Designing a minibinder for a Streptomyces anti-sigma factor antagonist

The starting design is a 64-residue minibinder that lays three helices against its target, an anti-sigma factor antagonist from Streptomyces.

Target sequence: MPDRDLTVTLRPHPAGPFLLEVSGELDHHTADRMREALNELPRDRGTAVVIDLSGLVYCDSSGITVLITAYHLTQSLGGSLALAGLDDDIMRVFGIVGLDQIFAFYDSVEEAVAALSG

Starting binder sequence: SEKRFMILLKVLNEITSDEGLEEQIRYIEEKLKNPKLSERRREGYARFKRDVERILEYKRKYGN

The binder's first helix covers a largely nonpolar surface that includes target Ile64, Ile68, Val97 and Ile102. Its second helix rests against target Ile96, while its third passes target Tyr58 and Ser61 and reaches an acidic patch. All structures here are computed, and each outcome comes from comparing predicted interfaces, with nothing measured. Each new design mutates the incumbent, the best design so far, and is judged against it.

Problem. Binder Arg4, in the first helix, touches target Thr65, and Tyr45, in the third, lies against target Tyr58 with a backbone hydrogen bond. What does R4D+Y45L do?

Solution. Predicted affinity increases greatly, and this becomes the incumbent. Both positions keep their contacts, Asp4 adds a salt bridge to target Arg35, and binder Leu8 reaches target Ser61. Replacing a positive charge near Arg35 plausibly helps, though either mutation could contribute.

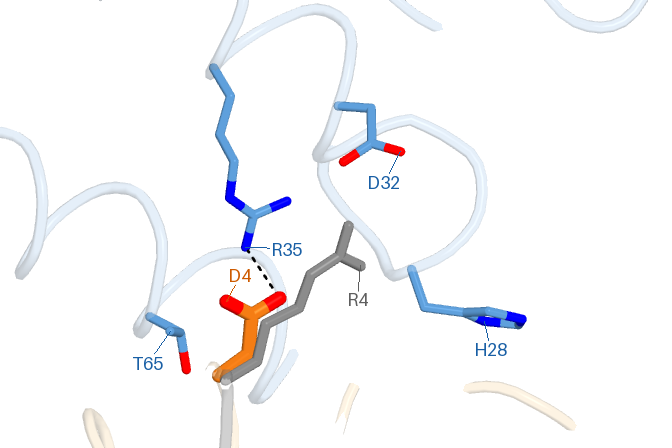
R4D near target Arg35 and Thr65, with the old side chain gray, the new one orange and target residues blue. Only one of the repeated predictions is pictured each time, with dashes for its possible hydrogen bonds; the text goes by what most predictions agree on, which may be fewer bonds.

Problem. Neither Met6 nor Glu14, in the binder's first helix, makes lasting contact with the target. Does M6Q+E14R matter?

Solution. It is predicted to boost binding, and both mutations are carried forward. Gln6 stays off the interface and Arg14 only grazes target Ile102, so the contacts do not explain the gain.

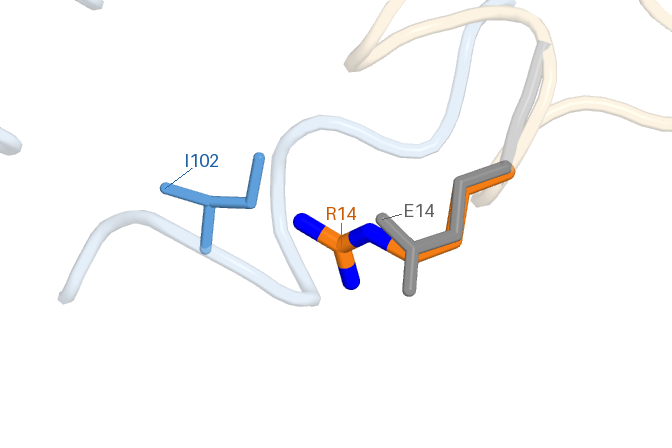
E14R beside target Ile102.

Problem. Binder Tyr27, in the second helix, hydrogen-bonds to target Asp89 and rests on Arg92, Val93 and Ile96. How does Y27D fare?

Solution. It is predicted to bind far more weakly, and no reliable binding arrangement emerges. Aspartate probably covers too little of this surface and is repelled by Asp89.

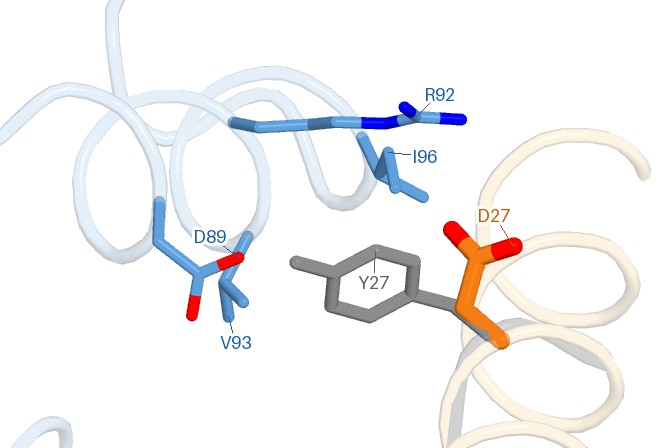
Y27D, overlaid on the incumbent's pose, with target Asp89, Arg92, Val93 and Ile96.

Problem. Binder Phe48, in the third helix, sits against target Asp60, Ser61, Ile64 and Val93. What follows from F48W?

Solution. Predicted affinity decreases. Trp48 keeps those neighbours, but binder Leu45 loses target Tyr58 and binder Tyr27 loses target Arg92. The larger ring may push nearby parts of the interface apart.

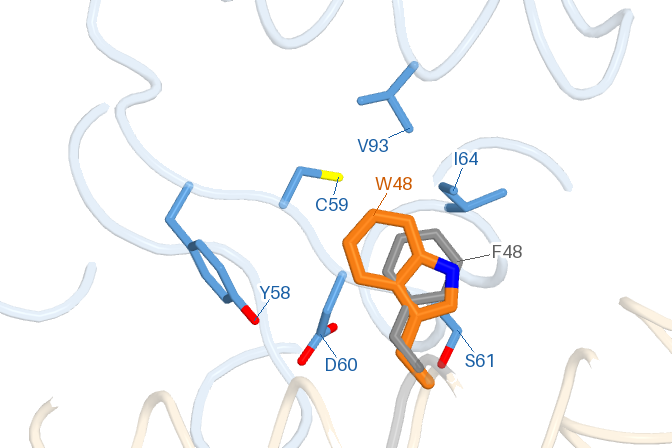
F48W among target Tyr58, Asp60, Ser61, Ile64 and Val93.

Problem. Binder Thr16, in a loop, touches target Val97 and hydrogen-bonds to its backbone, while Asp51, in the third helix, hydrogen-bonds to target Ser61. What does T16R+D51E do?

Solution. It is predicted to diminish binding sharply, leaving the binder's placement uncertain. Both hydrogen bonds may need short side chains, but the two effects cannot be separated.

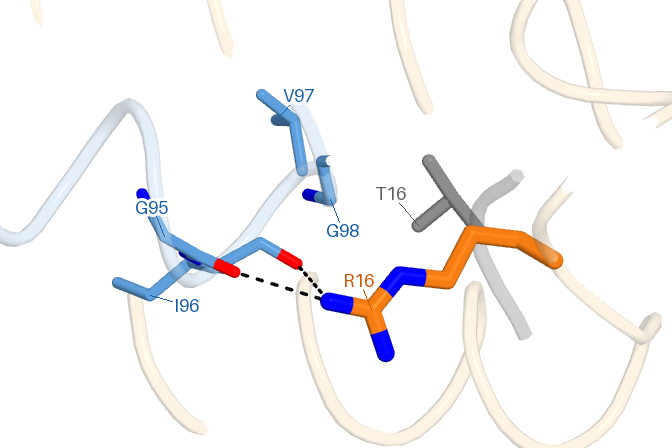
T16R near target Ile96, Val97 and Gly98.

Problem. Binder Glu23, in the second helix, touches target Ile96. Arg40, in the third, touches target His29 and forms salt bridges with Asp5, Glu25 and Asp27. How does E23K+R40D compare?

Solution. The design is predicted to bind more weakly. Lys23 still meets Ile96, Asp40 pairs with target Arg4 instead, and binder Ile7 loses target Ile68. Giving up the acidic patch is the likely cost, perhaps partly offset by the new salt bridge.

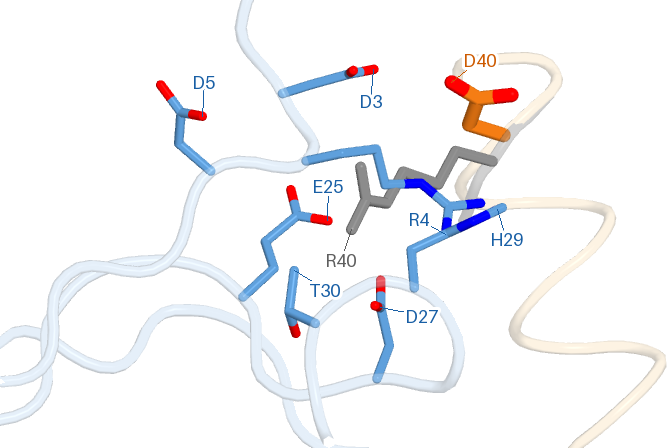
R40D with target Arg4, Asp5, Glu25 and Asp27.

Problem. Binder Asp4 pairs with target Arg35 and touches Thr65. What happens with D4A?

Solution. Predicted affinity decreases steeply, and the binder cannot be placed with confidence. Alanine's side chain cannot hydrogen-bond, which suggests that a polar partner for Arg35 matters.

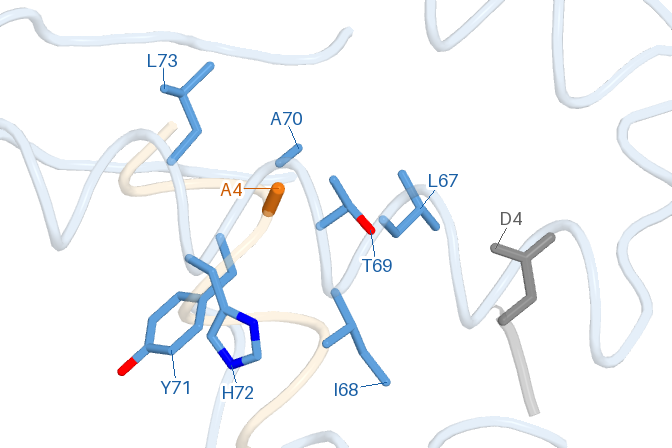
D4A, overlaid on the incumbent's pose, with target Ile68, Thr69 and His72.

Problem. Binder Arg40 reaches target Asp5, Glu25, Asp27 and His29. What does R40L do alone?

Solution. It is predicted to diminish binding greatly. Leu40 touches target Asp3, Arg4 and His29 but forms no salt bridges, and binder Ile7 loses target Ile68. Nonpolar contact seems a poor substitute for charge pairing here.

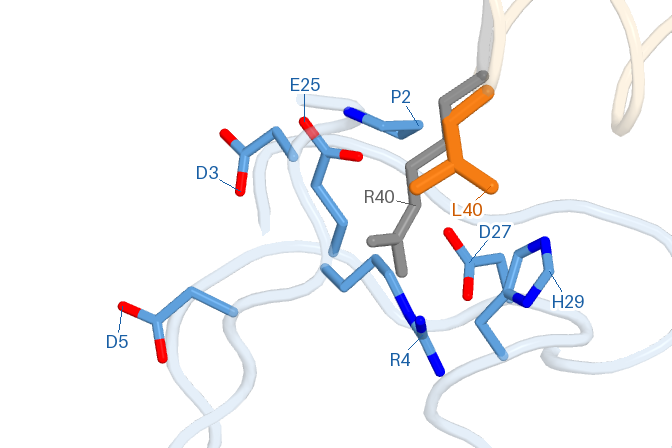
R40L near target Asp3, Arg4, Asp5 and His29.

Problem. Binder Tyr27 contacts target Asp89, Arg92, Val93 and Ile96, and Arg47, in the third helix, leans on target His28. What is the effect of Y27W+R47L?

Solution. Predicted affinity is about unchanged, so the incumbent stays. Trp27 keeps only Val93 and Ile96, and Leu47 still meets His28. An aromatic ring may suffice at position 27, although the two mutations could be offsetting each other.

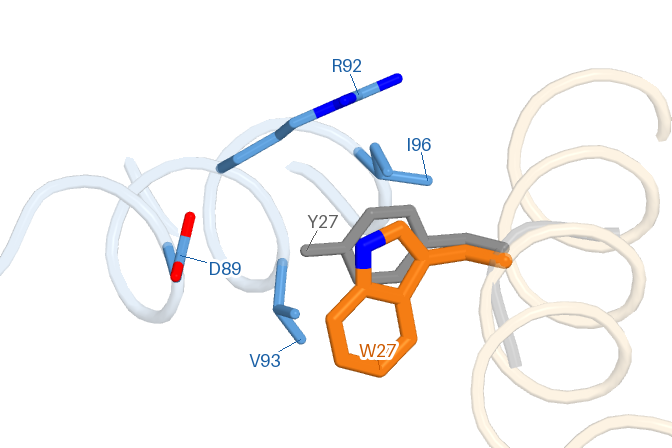
Y27W with target Asp89, Arg92, Val93 and Ile96.

Problem. Binder Val11, in the first helix, nestles against target Ile68 and Ile102, and Glu23 touches target Ile96. How does V11L+E23N fare?

Solution. The pair is predicted to diminish binding. Leu11 keeps both partners, Asn23 hardly reaches Ile96, and binder Ile15 loses target Gly98. Extra bulk at position 11, shorter reach at 23, or both could be responsible.

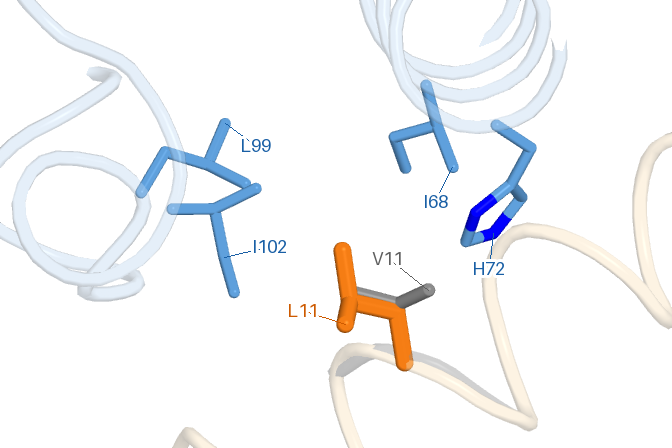
V11L beside target Ile68 and Ile102.

Problem. In the binder's first helix, Asp4 contacts target Arg35 and Thr65, and Leu8 rests on target Ile64. What comes of D4Y+L8N?

Solution. The design is predicted to bind much more weakly, with no dependable placement. It removes a salt bridge and puts a polar group at a nonpolar contact, and either might account for the loss.

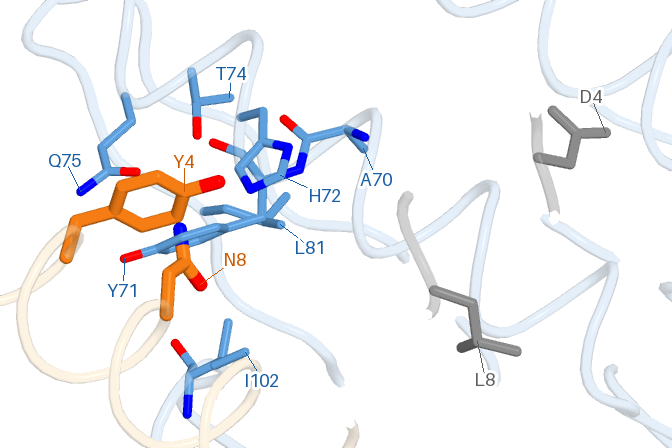
D4Y+L8N, overlaid on the incumbent's pose, with target Tyr71, His72 and Ile102.

Problem. Binder Leu12, in the first helix, touches target Val97, while Arg40 engages the acidic patch. What does L12V+R40M do?

Solution. Predicted affinity decreases greatly, and the geometry of the complex is uncertain. Losing the charge of Arg40 could be enough, as R40L suggests, so the effect of Val12 remains unknown.

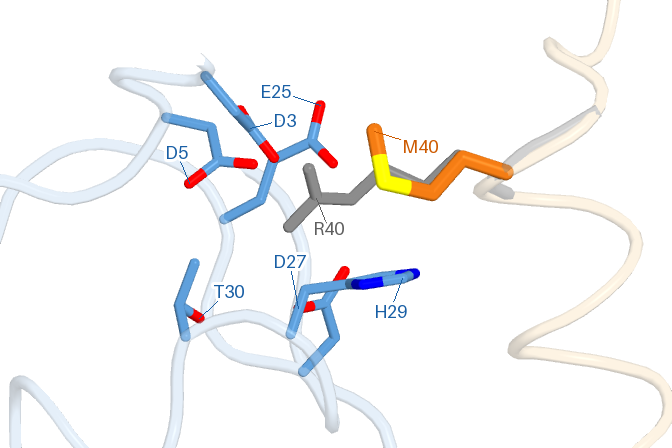
R40M, overlaid on the incumbent's pose, with target Asp5, Glu25 and Asp27.

Problem. Binder Ile7, in the first helix, lies against target Thr65 and Ile68. Does I7L make a difference?

Solution. It is predicted to bind about as tightly and is not adopted. Leu7 keeps only Ile68, and binder Leu8 loses target Ile64. This region apparently tolerates some rearrangement around a similarly sized nonpolar residue.

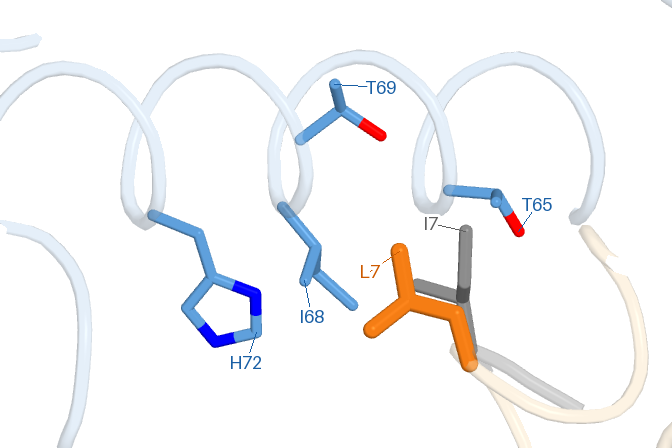
I7L near target Thr65 and Ile68.

Problem. Binder Val11 contacts target Ile68 and Ile102. How does V11W compare?

Solution. It is predicted to diminish binding severely. Trp11 keeps both and adds target Tyr71, but binder Ile7, Leu12 and Ile15 lose target Ile68, Val97 and Gly98, respectively. The bulky ring probably props the first helix away from the surface.

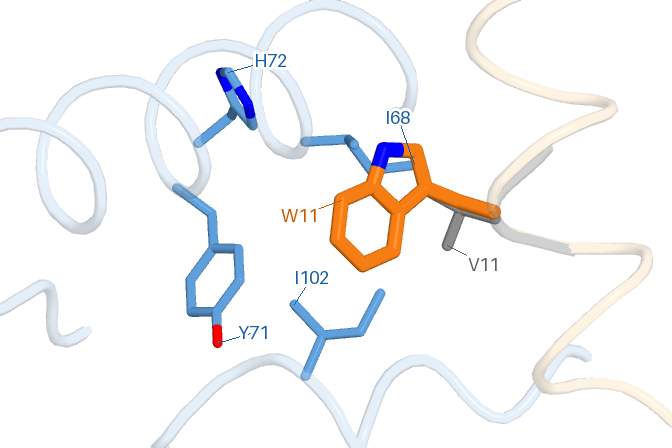
V11W among target Ile68, Tyr71, His72 and Ile102.

Problem. Binder Gln24, in the second helix, touches target Ile96 and Val97. What happens with Q24V?

Solution. This design is predicted to bind more tightly and becomes the incumbent. Val24 touches only Ile96. Binder Ile15 trades packing against target Gly98 for Gln101, Tyr27 trades target Ile96 for Asp89, and Ile7 loses target Ile68. A small nonpolar residue may suit Ile96 better, though these mixed shifts give no clear explanation.

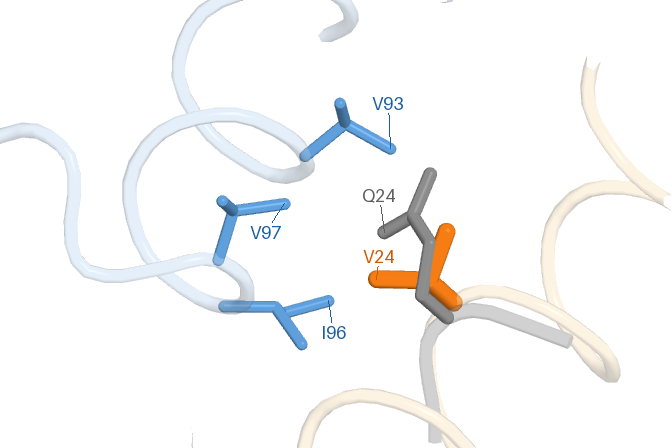
Q24V with target Val93, Ile96 and Val97.

Problem. Binder Leu45 rests on target Tyr58 and makes a backbone hydrogen bond to it, and Arg47 touches target His28. What does L45I+R47L do?

Solution. Predicted affinity decreases sharply. Both side chains keep their neighbours and binder Ile15 regains target Gly98, but the hydrogen bond disappears. Since R47L is tolerated alongside Y27W, suspicion falls on Ile45, whose branching next to the backbone may disturb the helix.

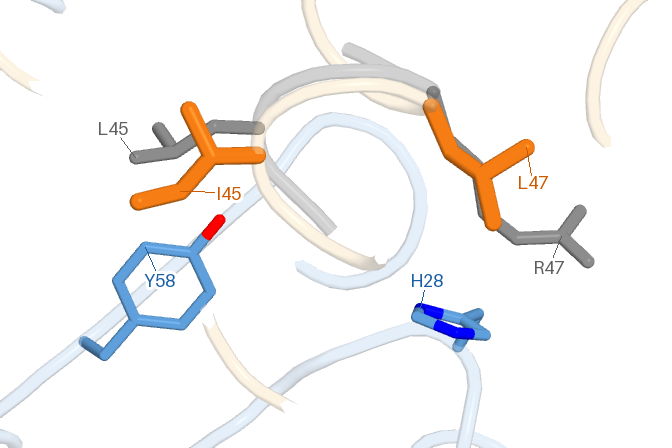
L45I+R47L beside target His28 and Tyr58.

Problem. Binder Asp4 still forms a salt bridge with target Arg35 and touches Thr65. What is the effect of D4Q?

Solution. Predicted affinity holds roughly steady, and the incumbent keeps Asp4. Gln4 hydrogen-bonds to Arg35 and lies against both it and Thr65. A neutral hydrogen-bond acceptor apparently serves as well as a negative charge.

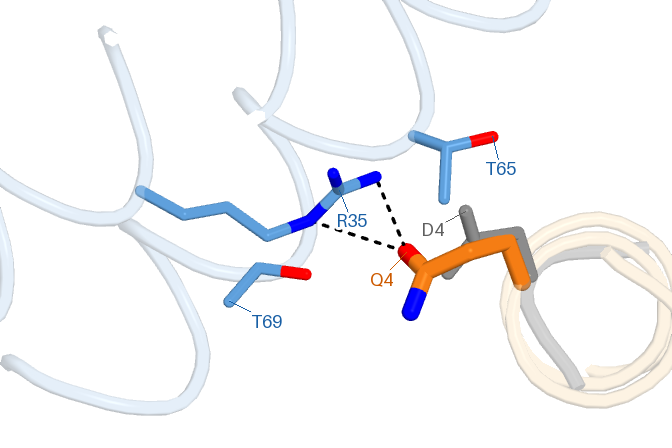
D4Q near target Arg35, Thr65 and Thr69.

Problem. Binder Asp51 touches target Ser61 and hydrogen-bonds to it. How does D51L fare?

Solution. It is predicted to bind far more weakly. Leu51 only brushes Ser61. Binder Tyr27, Leu45 and Phe48 lose packing against target Asp89, Tyr58 and Asp60, respectively, although Ile15 regains target Gly98 and Tyr27 regains target Ile96. The lost hydrogen bond probably helps seat the third helix.

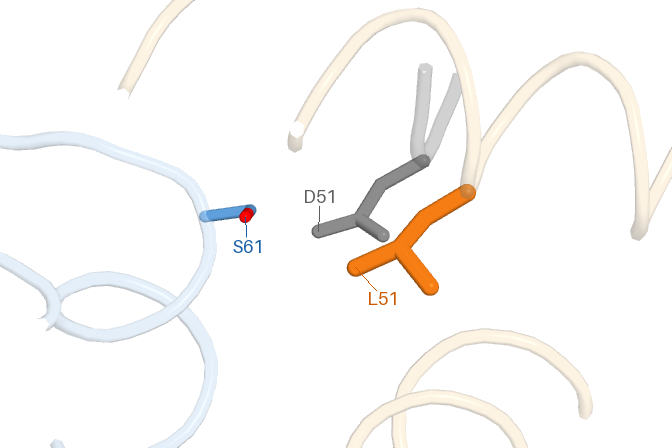
D51L beside target Ser61.

The best design overall carries R4D+M6Q+E14R+Q24V+Y45L. It is predicted to bind far more tightly than the start, and its interface is modelled with confidence.

Final binder sequence: SEKDFQILLKVLNRITSDEGLEEVIRYIEEKLKNPKLSERRREGLARFKRDVERILEYKRKYGN

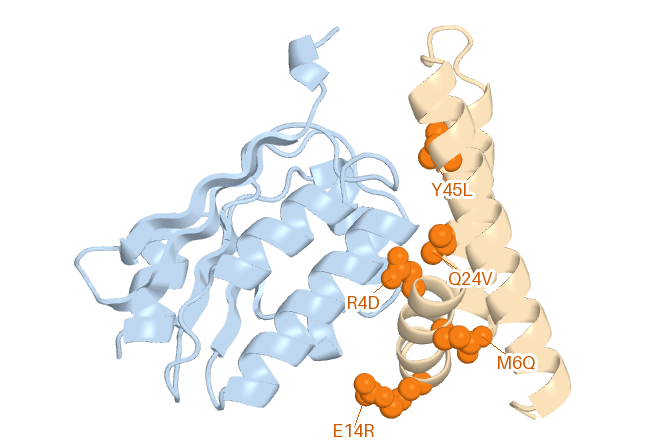
The final complex, with the target pale blue, the binder pale orange and side chains that differ from the start as orange spheres.

The predictions favor a snug nonpolar core held by polar anchors. On the binder, those anchors are aspartate or glutamine at position 4 for target Arg35, arginine at 40 for the acidic patch, and aspartate at 51 for target Ser61. In the core they favor valine at 11 and 24, an aromatic ring at 27, phenylalanine at 48 and, less certainly, leucine at 45 with its backbone bond to target Tyr58. Binder Leu8, Leu12, Ile15 and Thr16 also line the interface, though none is tested alone. The changes to avoid are replacing the anchors with nonpolar residues, placing aspartate at 27 beside target Asp89, and crowding position 11 or 48 with tryptophan.